Scientist: A phenylalanine lies amid aliphatic side chains on a mostly helical surface of our target, inosine-5'-monophosphate dehydrogenase from Eubacteriales. What does a nanobody need to fit there?

The target sequence is: MKIRDIMHYEVVMLNPEDTVKKALDLMNEKKINGAPVVDKYRKLQGIVVKADIYRFLIEEGHYDTYPISNIMTKSVVTADIDEDIVDAAQKIIENNIEAIPILEDKKVVGLLSMENIIEHFIELNKRR

The starting nanobody is: EVQLVESGGGLVQAGGSLRLSCVASGITRDLNIVAWYRQPPGNERDWVATILFSYEIYADSVKGRFTVSRDNAKNTLYLQMNSLEPEDTATYYCWDYFEQIWGQGTLVTVSS

Predicted structure:
Amino acid sequence: MKIRDIMHYEVVMLNPEDTVKKALDLMNEKKINGAPVVDKYRKLQGIVVKADIYRFLIEEGHYDTYPISNIMTKSVVTADIDEDIVDAAQKIIENNIEAIPILEDKKVVGLLSMENIIEHFIELNKRR
Amino acid sequence: EVQLVESGGGLVQAGGSLRLSCVASGITRDLNIVAWYRQPPGNERDWVATILFSYEIYADSVKGRFTVSRDNAKNTLYLQMNSLEPEDTATYYCWDYFEQIWGQGTLVTVSS
Repeated sequence: MKIRDIMHYEVVMLNPEDTVKKALDLMNEKKINGAPVVDKYRKLQGIVVKADIYRFLIEEGHYDTYPISNIMTKSVVTADIDEDIVDAAQKIIENNIEAIPILEDKKVVGLLSMENIIEHFIELNKRR
Repeated sequence: EVQLVESGGGLVQAGGSLRLSCVASGITRDLNIVAWYRQPPGNERDWVATILFSYEIYADSVKGRFTVSRDNAKNTLYLQMNSLEPEDTATYYCWDYFEQIWGQGTLVTVSS
């Protein structure tokens, strides 16, 4: 079973120059805790999560007008859309993360969560 | 050769408990994606429970009554069935995702 078989292509993406305020507002509006950061060609530059935003804003001299490139995690575990979903699940668990950016032809096309994988396995199990 | 062999089935009265075992032979890896299914007499096979790595997932009909577990050192998958009801009467099968194989089944009969 490949990631492309279960992937939904609607994902919230940020740009490195977006402000911390824009990122936080968007995450609150969409009810998400993190998003991939991509350039204008949708190449992955990093990932930002709410927890990192809050830790950044607590420190003196840090403002929500700063670009998210200052706080994003640049070393991001990813998977290719043609990888097996089990391999993606193992990456999520092994790296103690909740979601993983999905790439097609080096571009971010989605975000896969363990919740998505579990929902798929529930549906698969019901059909066996 | 890879095989799954279920055991622990039998006759039990409603409200009782049983523990099923599924021994995986010929598999040296951990049992990371394994499941229990059941087939009631004259009916189609129904999903019961799945281990997905560190997660345990249950069908609504058994949630709170059944517990799936494993012992990787013994290559064994377990199903603890509590508060059994006559509707739980079925042949129970284990299944391994990586090998895409079924066990032979073990019959559970719950009498009123």

Colleague: Every structure and outcome here is computed, not measured. Numbering is sequential along each chain, without an antibody scheme. That phenylalanine is the target's Phe121, and the binder's Ile33, Leu52 and Tyr97 gather around it. Each mutant is compared with the baseline, the best binder so far.

Scientist: Is phenylalanine in place of Ile33, in CDR1, a favourable change?

Colleague: No, it is predicted to be strongly unfavourable. Ile33 rests against the target's Val86 and Phe121, and the mutant has no reliable binding pose. The ring is probably too bulky for that space.

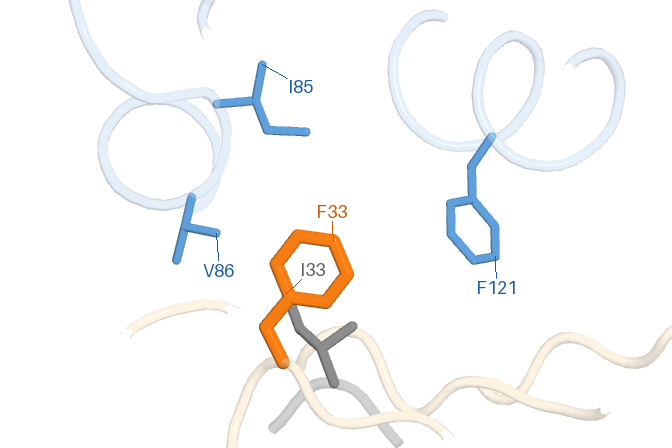
Phenylalanine (orange) in place of Ile33 (gray), with target residues Ile85, Val86 and Phe121 in blue. Throughout, dashed lines are the polar contacts of just the one model drawn; the discussion ignores those that don't recur across predictions.

Scientist: Might leucine in place of Ser54, with tyrosine in place of Phe98, bind more poorly?

Colleague: Yes, poorer binding is expected. Ser54 in CDR2 only grazes the target's Ile93, while Phe98 in CDR3 lies against its Val86. The mutant cannot be placed confidently, and neither mutation can be blamed alone.

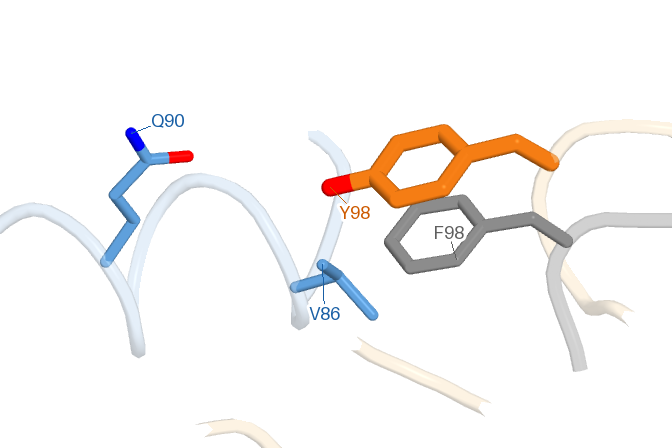
Tyrosine in place of Phe98, with target Val86 and Gln90.

Scientist: Is the target held less tightly with isoleucine in place of Leu52 and phenylalanine in place of Tyr97?

Colleague: Yes, far less tightly in the prediction. Leu52 in CDR2 meets target Ile118 and Phe121, and Tyr97 in CDR3 meets target Val86 and Phe121. No dependable pose emerges, so the shifted branch, the missing hydroxyl or both could be responsible.

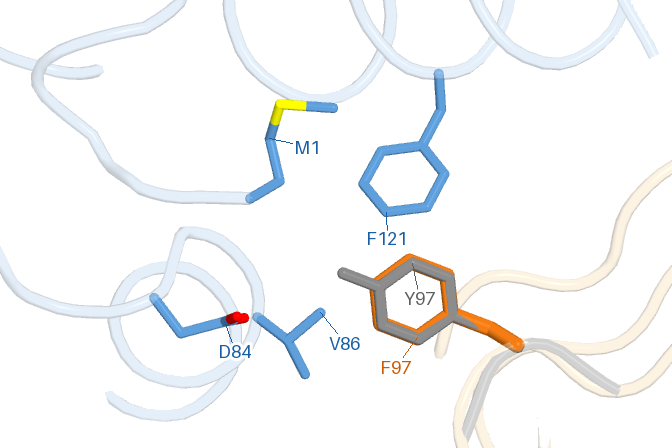
Phenylalanine in place of Tyr97, overlaid on the baseline pose, with target Met1, Asp84, Val86 and Phe121.

Scientist: Does aspartate in place of Gln100 favour binding?

Colleague: Yes, it is predicted to, and it becomes the baseline. This CDR3 glutamine hardly reaches the target's Arg128, whereas aspartate forms a salt bridge with it. Pairing opposite charges probably explains the gain, though contacts in CDR2 also shift.

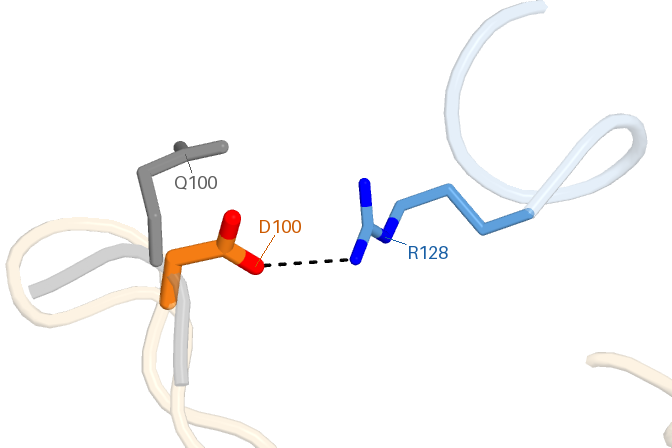
Aspartate in place of Gln100, with target Arg128.

Scientist: Should we expect poorer binding from valine in place of Ile33 and methionine in place of Val34?

Colleague: No, better binding is expected, and both carry forward. The smaller valine still touches target Val86 and Phe121, while binder position 34 has no lasting target contact either way. The binder's Tyr97 gains a hydrogen bond to the backbone of target Met1, and its Thr50 reaches target Phe121. The pair may let the nanobody settle more snugly.

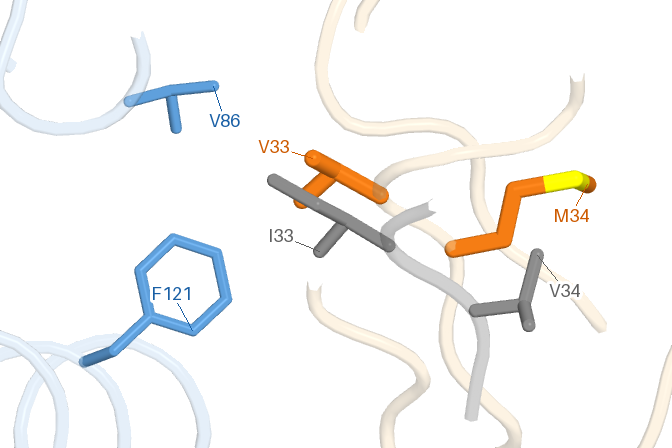
Valine in place of Ile33 and methionine in place of Val34, with target Val86 and Phe121.

Scientist: Does phenylalanine in place of Tyr97, by itself, loosen binding?

Colleague: Yes, predicted binding is much looser. In this baseline, Tyr97 hydrogen-bonds to the target's Asp84 and Met1 backbone and nestles against its Asp84, Val86, Phe121 and Leu124. Phenylalanine keeps only Val86 and Phe121, suggesting that the hydroxyl anchors the ring.

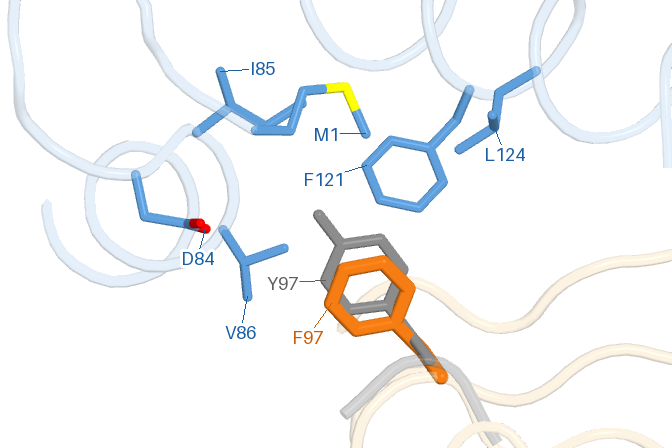
Phenylalanine in place of Tyr97, with target Met1, Asp84, Val86, Phe121 and Leu124.

Scientist: Are alanine in place of Phe53 and serine in place of Tyr97 favourable together?

Colleague: No, they are computed to be very unfavourable. Phe53 in CDR2 covers target Val86, Ala89, Gln90 and Ile93. Alanine probably cannot span that patch, and serine seems too short to make tyrosine's hydrogen bonds, but there is no trustworthy pose to confirm either idea.

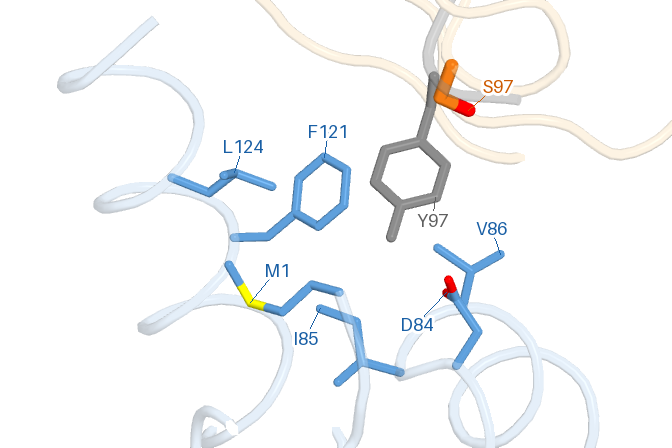
Serine in place of Tyr97, overlaid on the baseline pose, with target Met1, Asp84, Val86 and Phe121.

Scientist: Might phenylalanine in place of Tyr55 bind more poorly?

Colleague: No, similar binding is expected, and the baseline keeps tyrosine. Either ring at this CDR2 position lies against target Ile93, Met114 and Ile118. Among these nonpolar neighbours, the hydroxyl appears dispensable.

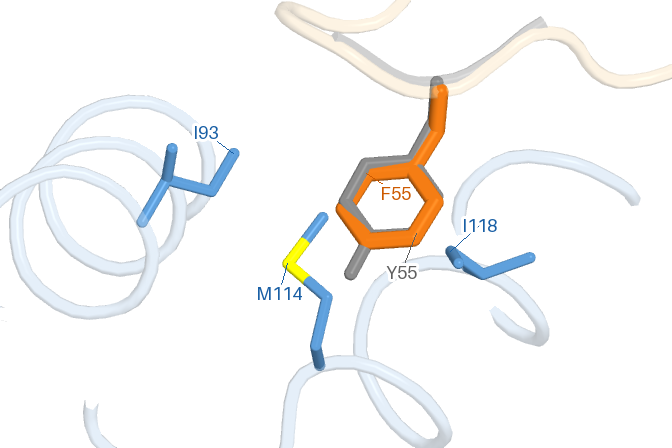
Phenylalanine in place of Tyr55, with target Ile93, Met114 and Ile118.

Scientist: Is the target bound less tightly with leucine in place of Phe98?

Colleague: No, about equally tightly as modelled, so the baseline stands. Leucine only brushes target Val86, where phenylalanine sits against it, so that ring contact seems to add little.

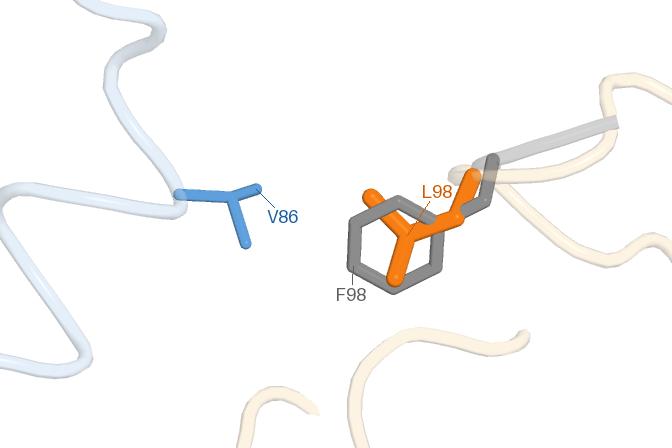
Leucine in place of Phe98, with target Val86.

Scientist: Is histidine in place of Tyr97, with tyrosine in place of Phe98, favourable?

Colleague: No, the prediction is unfavourable. Histidine retains target Val86 but loses the hydrogen bonds to Met1 and Asp84, along with the other packing. Binder position 98 touches that valine as before, so the shorter ring at 97 is the likelier cause.

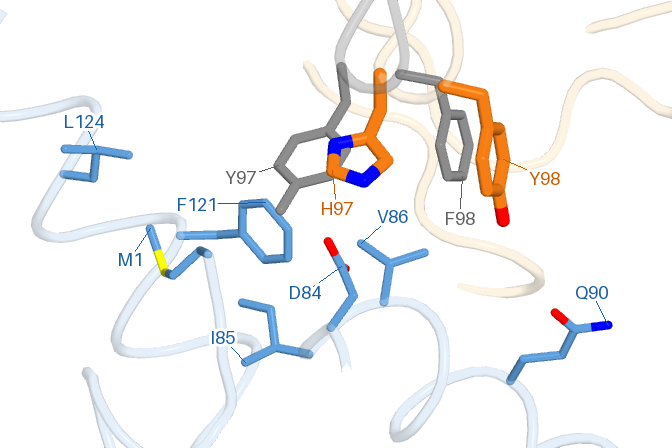
Histidine in place of Tyr97 and tyrosine in place of Phe98, with target Met1, Asp84, Val86 and Gln90.

Scientist: Might glutamate in place of Val33 and arginine in place of Phe53 weaken binding?

Colleague: Yes, far weaker binding is expected. Both baseline residues cover largely nonpolar surface around target Val86, and the mutant finds no convincing pose. Burying charges there probably costs too much lost hydration.

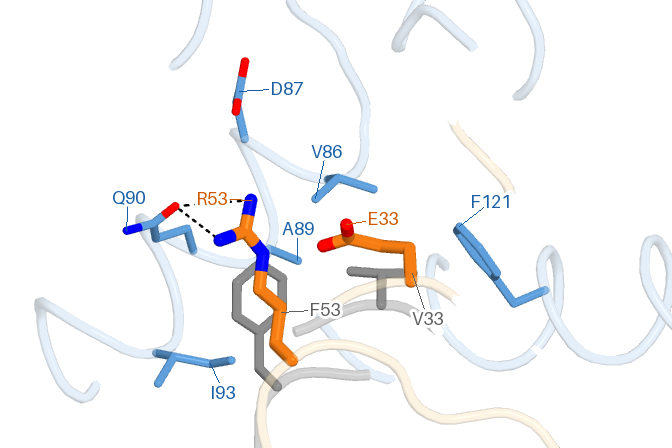
Glutamate in place of Val33 and arginine in place of Phe53, with target Val86, Asp87, Ile93 and Phe121.

Scientist: Is binding less tight with threonine in place of Phe53 and isoleucine in place of Phe98?

Colleague: Yes, much less tight by prediction. The rings flanking target Val86 are gone and the pose is uncertain. Since leucine is tolerated at binder position 98, I suspect the loss of Phe53, though this mutant doesn't isolate it.

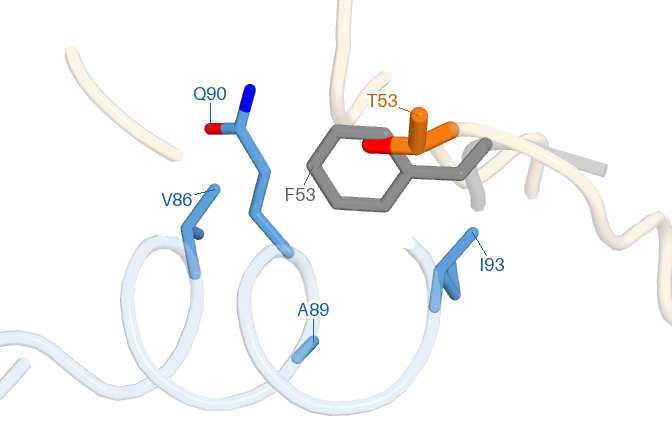
Threonine in place of Phe53, with target Val86, Ala89, Gln90 and Ile93.

Scientist: Would tyrosine in place of Asn32 and glutamine in place of Asp100 be favourable?

Colleague: No, they are modelled as unfavourable. Neither residue at CDR1 position 32 engages the target steadily, and glutamine gives up the salt bridge to target Arg128. That fits the earlier gain from aspartate, although contacts with target Lys126 and Phe121 also slip elsewhere.

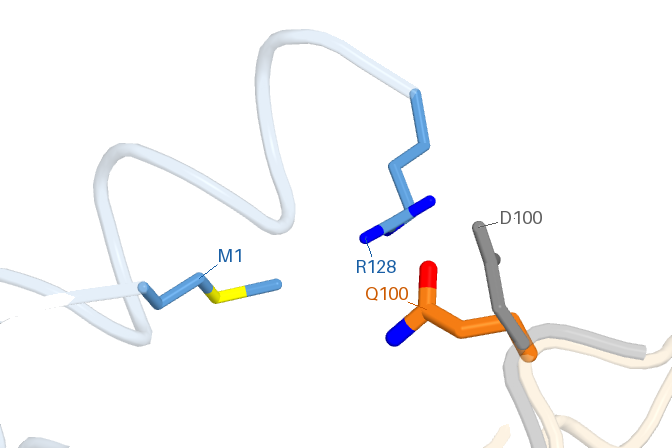
Glutamine in place of Asp100, with target Met1 and Arg128.

Scientist: Could arginine in place of Tyr55, with glutamate in place of Asp100, bind more poorly?

Colleague: Yes, poorer binding is expected. Arginine loses target Ile93 and merely skims Met114 and Ile118. Glutamate keeps the charge but not the bridge to target Arg128, so length may matter too. Either mutation could account for the decline.

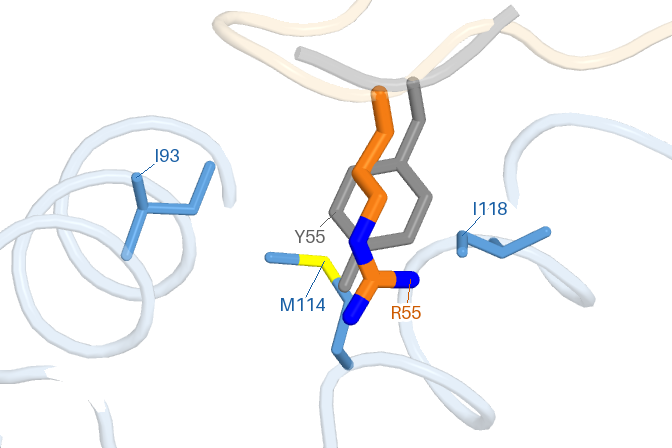
Arginine in place of Tyr55, with target Ile93, Met114 and Ile118.

Scientist: Is the target held less tightly with alanine in place of Val33 and tyrosine in place of Phe98?

Colleague: No, more tightly in the prediction, and both join the baseline. Alanine lets go of target Phe121 but keeps Val86. Tyrosine also keeps Val86 and adds a hydrogen bond to target Asp87. The earlier mutants with Tyr98 do worse and show no such bond, so its value may depend on its neighbours. Perhaps alanine makes room, but the two effects cannot be separated.

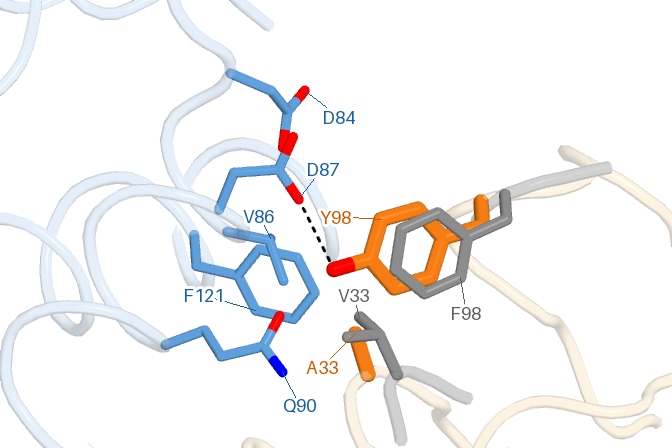
Alanine in place of Val33 and tyrosine in place of Phe98, with target Val86, Asp87 and Phe121.

Scientist: Is glutamine in place of Tyr97 a favourable change?

Colleague: No, it is predicted to be highly unfavourable. Of tyrosine's partners on the target, only Phe121 remains. Polarity alone apparently cannot replace a rigid ring holding a hydroxyl beside target Met1 and Asp84.

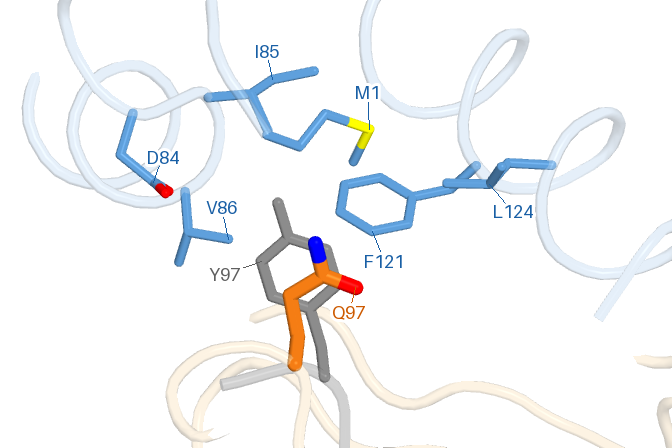
Glutamine in place of Tyr97, with target Met1, Asp84, Val86, Phe121 and Leu124.

Scientist: Might tyrosine in place of Asp100 bind more poorly?

Colleague: Yes, far poorer binding is expected. The charge that pairs with target Arg128 is gone, and no reliable pose remains. Bulk may add to the harm, since the glutamine and glutamate mutants suffer less.

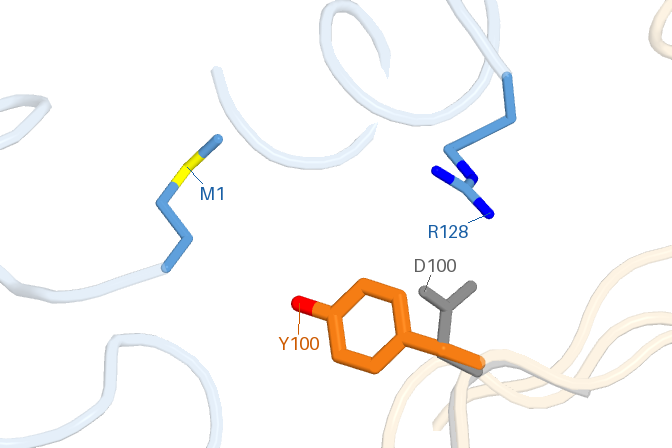
Tyrosine in place of Asp100, overlaid on the baseline pose, with target Met1 and Arg128.

Scientist: Which design comes out best?

Colleague: The one carrying Ala33, Met34, Tyr98 and Asp100. It is predicted to bind far better than the start, with moderate confidence in the modelled interface.

Its sequence is: EVQLVESGGGLVQAGGSLRLSCVASGITRDLNAMAWYRQPPGNERDWVATILFSYEIYADSVKGRFTVSRDNAKNTLYLQMNSLEPEDTATYYCWDYYEDIWGQGTLVTVSS

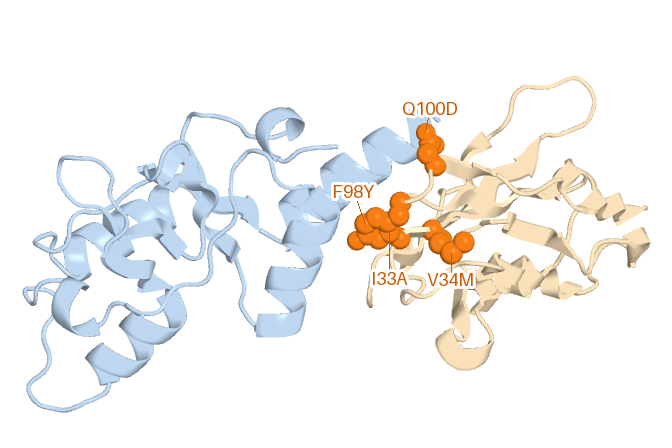
The whole final complex, with the target pale blue, the binder pale orange and side chains that differ from the start as orange spheres.

Scientist: So what does this target want from a binder?

Colleague: The predictions favour a nonpolar centre with well-placed polar groups around it. The clearest preferences are tyrosine at binder position 97, reaching target Met1 and Asp84, and aspartate at 100, facing target Arg128. A small nonpolar residue at 33, methionine at 34 and tyrosine at 98 are favoured in combination.

In CDR2, they favour keeping Leu52, Phe53 and either tyrosine or phenylalanine at 55 over the hydrophobic helices, though the case for the first two rests on paired mutations. The binder's Tyr37, Trp47, Thr50, Ile57, Trp95 and Trp102 line the target from Ile118 to Arg128 but are untested. The predictions argue against bulk at 33 or 100, against charges on the nonpolar patch, and against giving up either the ring or the hydroxyl of Tyr97.